# Tuning a nanobody against an SLH domain-containing protein

A phenylalanine closes the sequence of this target, an SLH domain-containing protein from Firmicutes bacterium CAG:137. It offers a binder an aromatic ring to lean on, with acidic side chains and an extended stretch of backbone nearby.

Target sequence: MTGTTFCPDEAVTREQAATFLYRYVTEYLGLTPEQSGDLSGYSDSARISAYAREAVAWAVSESFLEGYGDGTLRPRANLTRAQMAKFLTILAQDF

Starting binder, a 113-residue nanobody: DVQLVESGGGLVQPGGSLRLSCAASESILSIKRLAWYRQGPGEQRELVAVISIDGNPLYADSVKGRFTISRDNAKNMVYLLMSNLRPEDTAVYYCNRLQYTPWGQGTQVTVSS

Modelled complex:
Amino acid sequence: MTGTTFCPDEAVTREQAATFLYRYVTEYLGLTPEQSGDLSGYSDSARISAYAREAVAWAVSESFLEGYGDGTLRPRANLTRAQMAKFLTILAQDF
Amino acid sequence: DVQLVESGGGLVQPGGSLRLSCAASESILSIKRLAWYRQGPGEQRELVAVISIDGNPLYADSVKGRFTISRDNAKNMVYLLMSNLRPEDTAVYYCNRLQYTPWGQGTQVTVSS
Repeated sequence: MTGTTFCPDEAVTREQAATFLYRYVTEYLGLTPEQSGDLSGYSDSARISAYAREAVAWAVSESFLEGYGDGTLRPRANLTRAQMAKFLTILAQDF
Repeated sequence: DVQLVESGGGLVQPGGSLRLSCAASESILSIKRLAWYRQGPGEQRELVAVISIDGNPLYADSVKGRFTISRDNAKNMVYLLMSNLRPEDTAVYYCNRLQYTPWGQGTQVTVSS
């Protein structure tokens, strides 16, 4: 087993996905969103990384990122397969 | 397929305003994002503004604060209210959905210098 290293691709967190969409829109498309979401209602909003806060707020306002029924966003959780599929669909068909 | 027809262009002085209209041949309720593009003389077509079905706008930096995109889903209309127009806003303006290749005729906006 030594000498065989399998490094799985990096998992994508929910805040990283929001950041990628945000940069695609702002940097690649050259567009600036007019709105942002209110994150104060989520019990774990303090866990959002500083670099991702603007993107997560925007993604919430667009419903690209939805909270869970327990009132959390889980910004540092990895995307599920279904969430990844939604993210890719947004890139391919929303934009 | 939905046909989109642009109108409302014209000649205007710098600092003036125009409202562009985009009439759809069918319901736009199935179209999540509608956009205005423009193409100036000798330039490539560029994205100017996008409006989601929920009314969330996105703007190019060059027009932010001066242009307002809106959509009326009941009337199948998209609008672009252009204020404080500048000579560099001179272009043919197109309404389209994102990632859609057929283009309409567009509507000419000319801001006299």

All structures and outcomes here were predicted by computation, and none was checked in an experiment. Residues are numbered sequentially along each chain, not by an antibody scheme.

In the starting model, binder residues R33, L58, L98 and Q99 surrounded that phenylalanine, target F95. Binder R33 also formed salt bridges with target E62 and D94, while binder P57 and Y59 paired their backbones with target E34 and T32. Each mutant was made from the best nanobody so far, called the reference, and compared with it.

## 1. V50P and L98I

Together, V50P and L98I were predicted to be strongly affinity-enhancing. In CDR2, valine had only grazed target L31, whereas proline packed against it. In CDR3, isoleucine kept leucine's contact with target F95 and also reached D94.

Elsewhere, binder R33 traded packing on target D94 for a hydrogen bond to its backbone, and binder N56 lost hydrogen bonds to target Q35 and E62. A snugger hydrophobic fit may explain the gain, though neither substitution could be credited alone. This mutant became the reference.

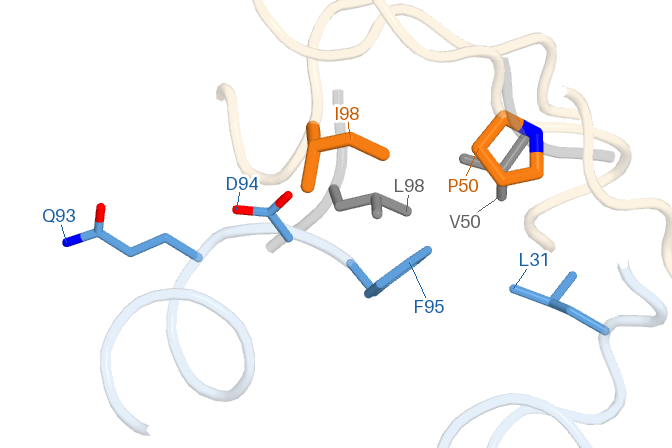
V50P and L98I near target L31, Q93, D94 and F95, with old side chains gray, new ones orange and target residues blue. Dashes in these pictures mark polar contacts in a single prediction; some don't hold up in repeat predictions, and the text doesn't count them.

## 2. R33Y

Following R33Y, the nanobody was expected to bind far less tightly. The CDR1 arginine had formed salt bridges with target E62 and D94. Tyrosine hydrogen-bonded to E62 and rested against target F64, D94 and F95, but carried no charge. Aromatic packing was probably poor compensation for a positive charge between acidic residues. The reference was unchanged.

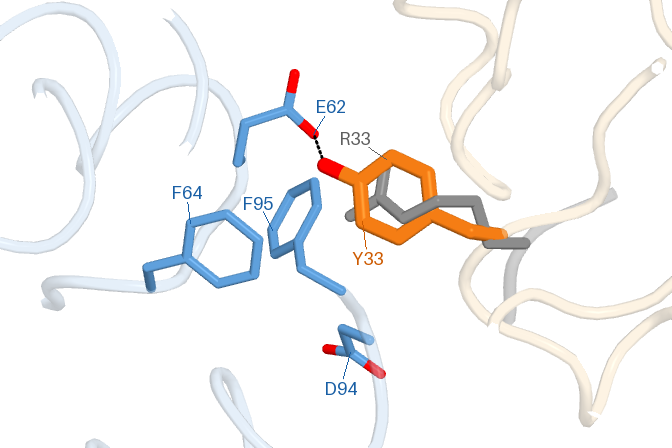
R33Y beside target E62, F64, D94 and F95.

## 3. G55A and N56S

Once G55A and N56S were introduced, the modelled interaction weakened sharply. In CDR2, G55 had skimmed target Q35, while N56 lay against Q35 and hydrogen-bonded to the backbone of target S61. The mutant could not be placed reliably and was dropped. Alanine restricts a turn more than glycine, and serine has less reach than asparagine, so either might have been responsible.

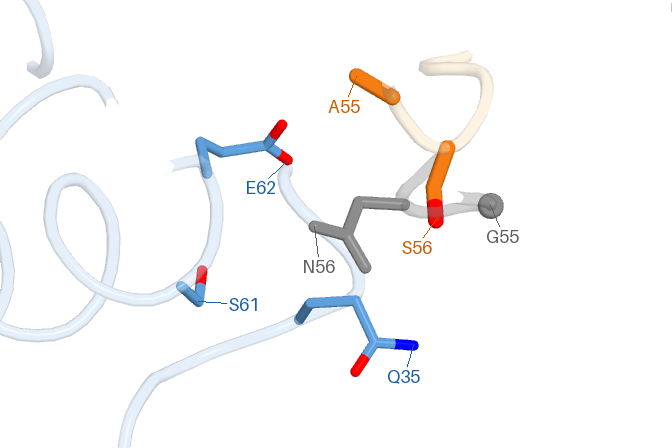
G55A and N56S near target Q35, S61 and E62.

## 4. L58M and Y59F

When the binder took on L58M and Y59F, its predicted engagement was impaired. At CDR2 position 58, methionine kept leucine's contacts with target L31, T32, P33 and F95, adding V25 and W58. At position 59, phenylalanine preserved tyrosine's backbone bond to target T32 and its packing on E34. These contacts did not explain the decline, and the pair was set aside.

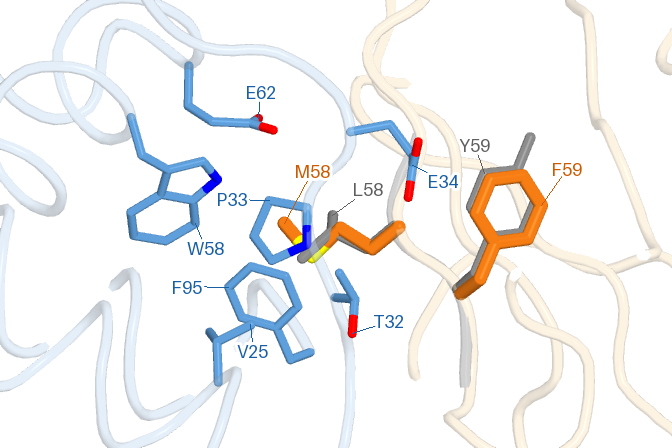
L58M and Y59F with target V25, T32, P33, E34, W58 and F95.

## 5. L58M

On its own, L58M was computed to be affinity-reducing. Methionine again reached target V25 and W58, while binder P57 lost contact with target Q35. A decline therefore did not require Y59F. Perhaps flexible methionine cost more to hold in place than branched leucine: touching more of a target need not mean fitting it better. The reference kept leucine.

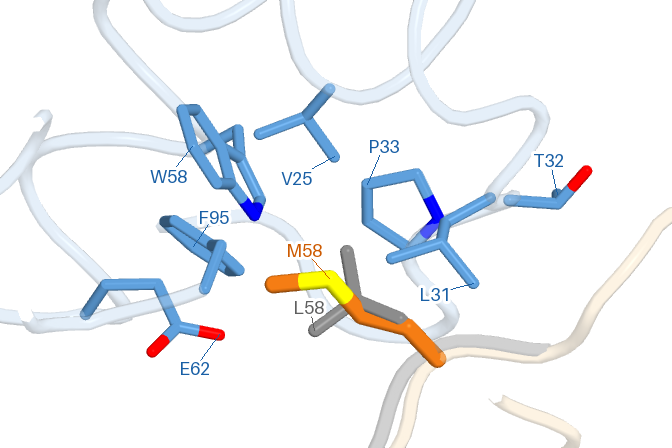
L58M among target V25, L31, T32, P33, W58 and F95.

## 6. L58F

Following L58F, binding was predicted to be much looser. Leucine had nestled between target residues 31–33 and F95, but phenylalanine gave no trustworthy arrangement of the complex. Although both are hydrophobic, a broad, rigid ring may not have fitted that space. The substitution was discarded.

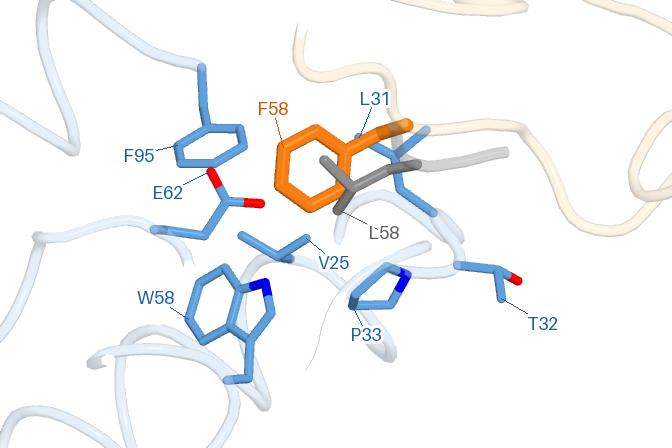
L58F near target L31, T32, P33 and F95.

## 7. R33Y and L58M

With R33Y and L58M in place, the computed interaction weakened greatly. Tyrosine hydrogen-bonded to target E62 and leaned on F64, but arginine's salt bridges were gone. Methionine touched target L31, P33 and W58. Neither new residue packed against target F95, as both old ones had, suggesting a cost in hydrophobic contact as well as charge pairing. Neither was kept.

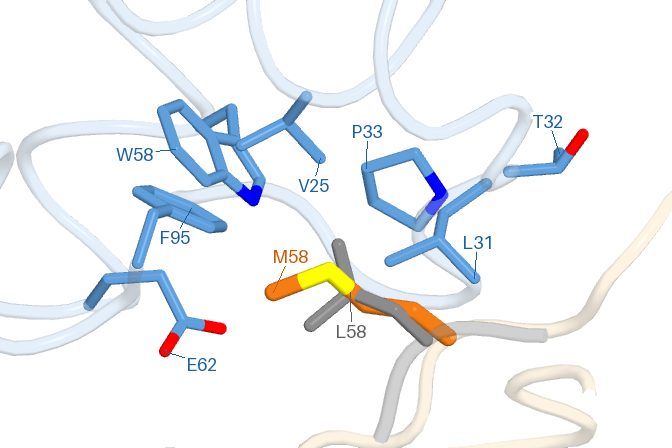
The L58M half of the pair, with target L31, P33, W58 and F95.

## 8. Q99L

When the nanobody acquired Q99L, its engagement was expected to be severely impaired. The CDR3 glutamine had hydrogen-bonded to the backbone of target A92, in a helix near the chain's end. A leucine side chain cannot make such a bond, a plausible cause, although the mutant's position was too uncertain to inspect. Glutamine stayed.

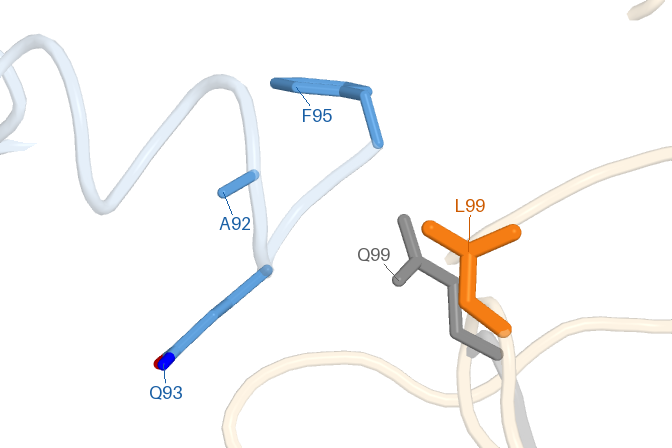
Q99L beside target A92, Q93 and F95.

## 9. R33N

The prediction for R33N was a large loss of affinity. No dependable model of the complex emerged. Being short and neutral, asparagine could not reproduce arginine's salt bridges to target E62 and D94. As with tyrosine, the missing charge seemed a likely cause, and the reference stood.

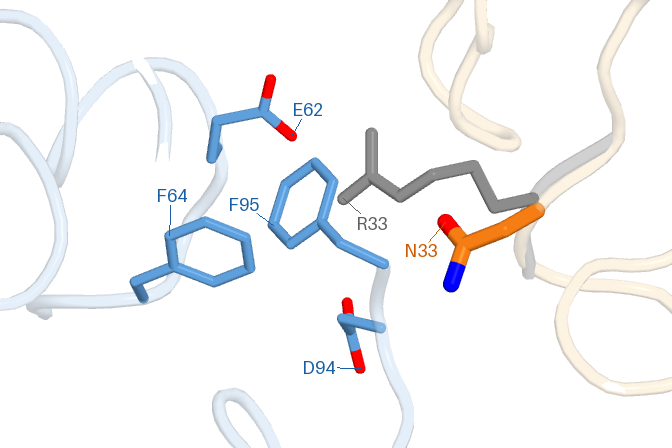
R33N laid onto the reference pose, near target E62, F64, D94 and F95.

## 10. S52I

After S52I, the nanobody was predicted to bind far more weakly. This CDR2 serine had only brushed target E62, and the mutant's placement was unresolved. A bulky, nonpolar group may have been hard to accommodate beside that carboxylate, so even a lightly engaged position can be sensitive. Serine was retained.

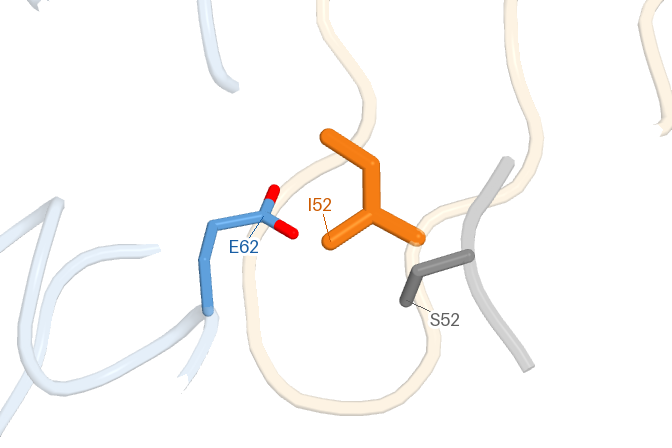
S52I overlaid on the reference pose beside target E62.

## 11. P57S

Once P57S was introduced, the modelled interaction strengthened. The CDR2 proline had paired its backbone with target E34 and packed against E34 and Q35. Serine kept the pairing and hydrogen-bonded to Q35 through both its backbone and its side chain. Binder N56 also settled against target E62.

Unlike proline, serine has a backbone NH and a hydroxyl, which probably suited this polar loop better. The mutant became the reference, carrying V50P, P57S and L98I.

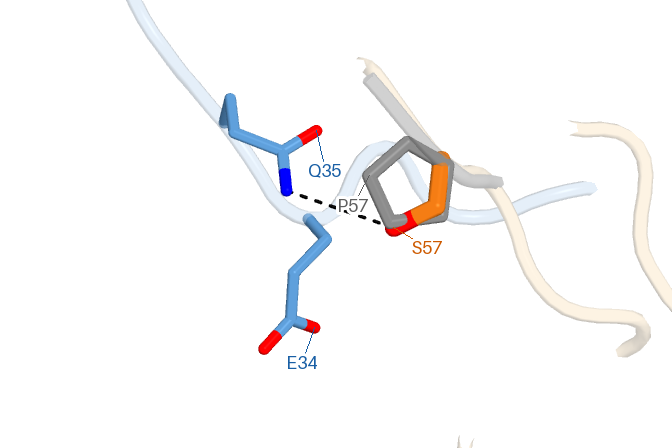
P57S alongside target E34 and Q35.

## 12. N56K

When the binder took on N56K, its predicted engagement suffered badly. Asparagine had hydrogen-bonded to the backbone of target S61 and lain against E62. Lysine might seem a natural partner for that glutamate, yet it yielded no convincing complex. A compact amide may have mattered more here than added charge, and the reference kept it.

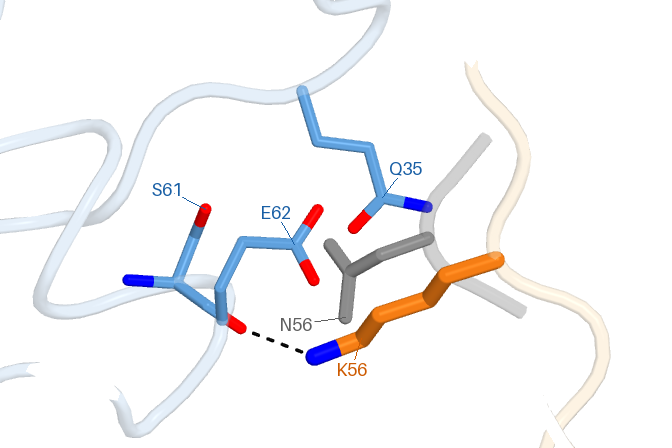
N56K near target Q35, S61 and E62.

## 13. R33I and L58Y

The pair R33I and L58Y was computed to be strongly affinity-reducing. Isoleucine removed the charge facing target E62 and D94, while tyrosine put a large ring where leucine had met target residues 31–33 and F95. The new contacts could not be established, nor the blame divided. Both substitutions were dropped.

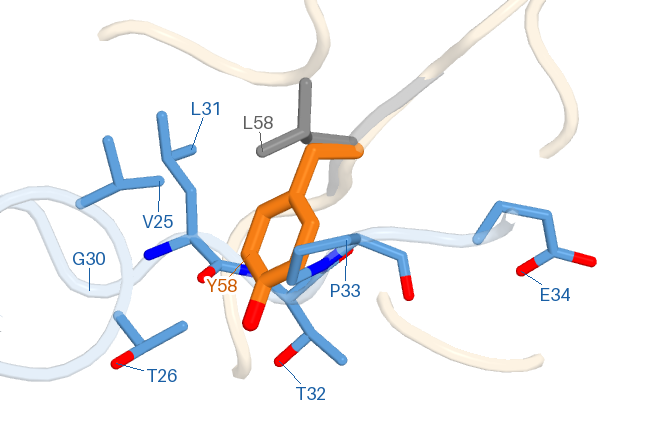
L58Y from the double mutant, laid onto the reference pose near target V25, L31, T32 and P33.

## 14. R33Y and G55A

Following R33Y and G55A, much weaker binding was expected. The mutant lacked the arginine that had bridged target E62 and D94 and the glycine beside target Q35, and it found no reliable orientation. R33Y alone had already fared very poorly, so this result said little about alanine. The reference remained in place.

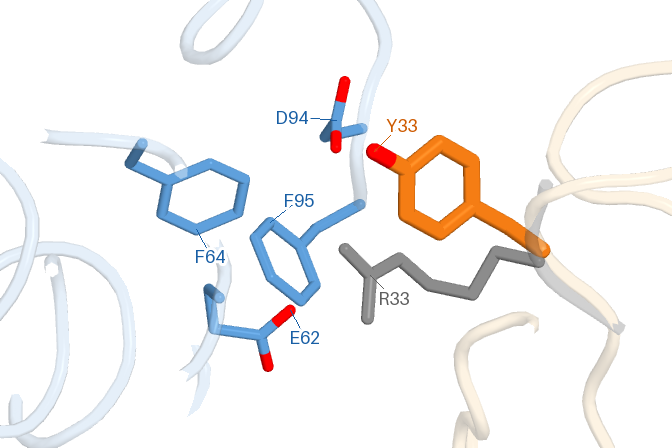
R33Y from the double mutant, overlaid on the reference pose with target E62, F64, D94 and F95.

## 15. P50L

With P50L introduced, the predicted interaction weakened markedly. Proline had sat against target L31, whereas the larger leucine made only glancing contact with L31 and F95. Binder L58 also lost its packing on target T32. Proline's compact ring may have let the surfaces sit closer together, and it was retained.

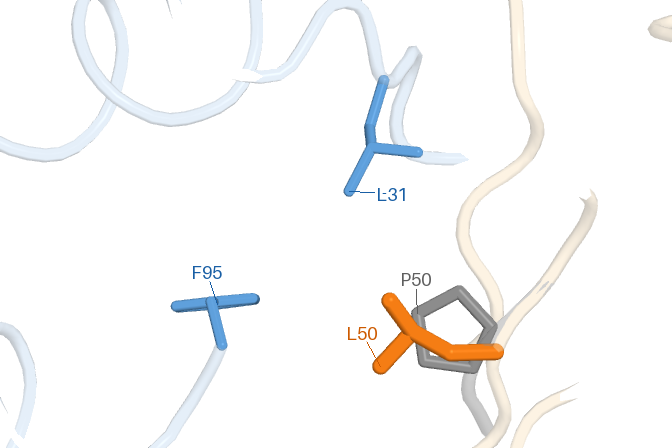
P50L near target L31 and F95.

## 16. L58M and I98L

When the nanobody acquired L58M and I98L, its modelled engagement was greatly impaired. Methionine gained target V25 and W58 but lost T32, while leucine at position 98 still touched target F95. The decline exceeded that of L58M alone, hinting that isoleucine suited position 98 better, although those mutants came from different references. The pair was not adopted.

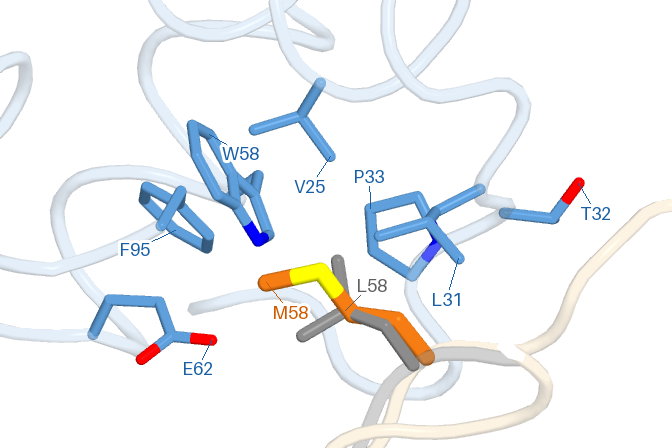
The L58M half of the pair among target V25, L31, T32, P33, W58 and F95.

## 17. L58Y

By itself, L58Y was predicted to reduce affinity steeply. Leucine's packing against target L31, T32, P33 and F95 disappeared, leaving tyrosine in faint contact with target E62. This supported the idea that an aromatic ring was too bulky for leucine's niche. The reference was unchanged.

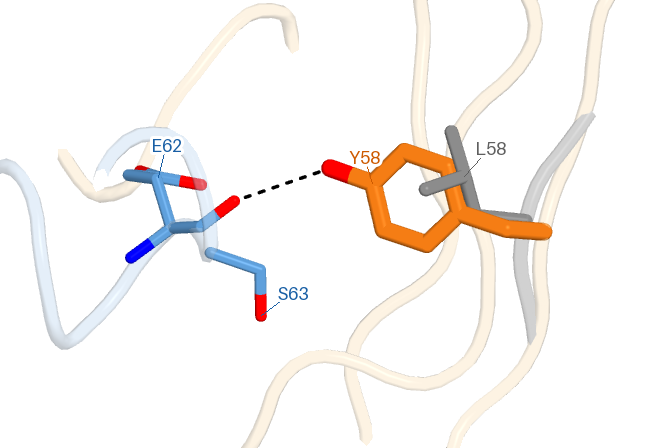
L58Y near target E62 and S63, with the reference binder laid onto the mutant's pose.

## 18. S52A and Q99G

After S52A and Q99G, the binder was expected to hold the target far less tightly. Alanine removed a hydroxyl near target E62, and glycine removed the side chain that had bonded to target A92 and rested on Q93. Losing those CDR3 contacts was a plausible cause, but the complex was poorly defined and neither substitution was tried alone. Neither was carried forward.

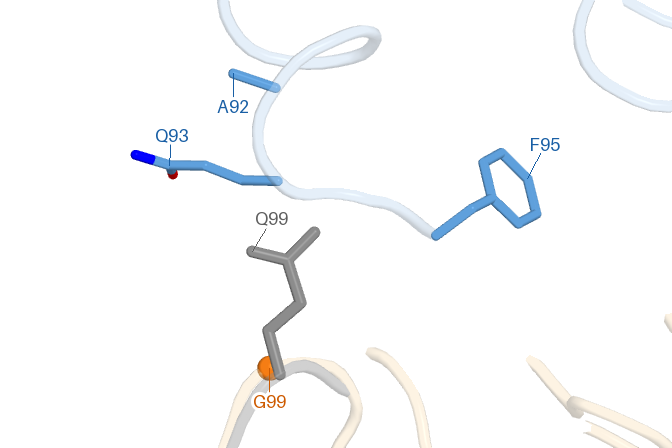
Q99G from the double mutant, laid onto the reference pose near target A92, Q93 and F95.

## 19. L58F

Once L58F was introduced, now alongside S57, the computed interaction weakened drastically. As before, replacing the leucine that packed on target residues 31–33 and F95 left no credible placement. The neighbouring serine apparently made the ring no easier to accommodate, and leucine stayed.

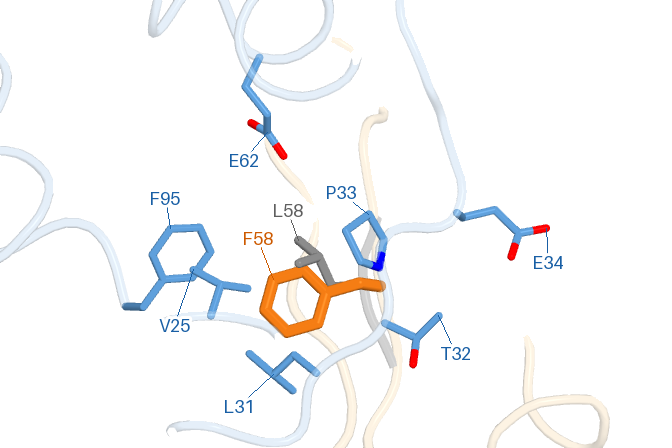
L58F overlaid on the reference pose with target L31, T32, P33 and F95.

## The resulting nanobody

The best design was mutant 11, with V50P, P57S and L98I. It was predicted to bind far better than the starting nanobody, and its interface was modelled with confidence.

Final sequence: DVQLVESGGGLVQPGGSLRLSCAASESILSIKRLAWYRQGPGEQRELVAPISIDGNSLYADSVKGRFTISRDNAKNMVYLLMSNLRPEDTAVYYCNRIQYTPWGQGTQVTVSS

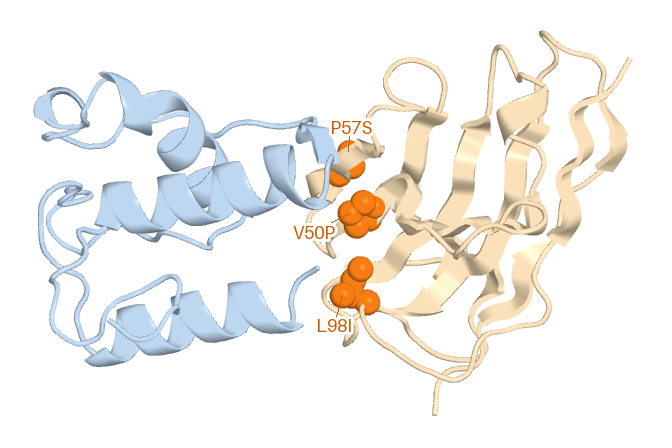
The whole final complex, with the target pale blue, the binder pale orange and side chains that differ from the start as orange spheres.

## What this target wants from a binder

The predictions favored a positive charge facing target E62 and D94. Binder R33 bridged both and packed on target F95, while binder K32 also paired with D94. Every mutant with a neutral residue at position 33 fared far worse.

Around target L31 and F95, they favored compact hydrophobic side chains: binder P50, L58 and probably I98, accompanied by framework L47, which was never varied. Along target residues 32–35, the preferred design paired backbones through binder S57 and Y59, with serine adding hydrogen bonds to target Q35. Binder D61 and K64, also unvaried, supplied polar contacts to target T32 and E34. The amides of binder N56 and Q99 appeared well suited to the target backbone at S61 and A92.

The models argued against methionine or aromatic rings at binder position 58, leucine at 50 or 99, isoleucine at 52 and lysine at 56. Overall, they favored keeping the arginine and the amides, fitting the hydrophobic patch without extra bulk, and offering a small hydrogen-bonding residue to target Q35.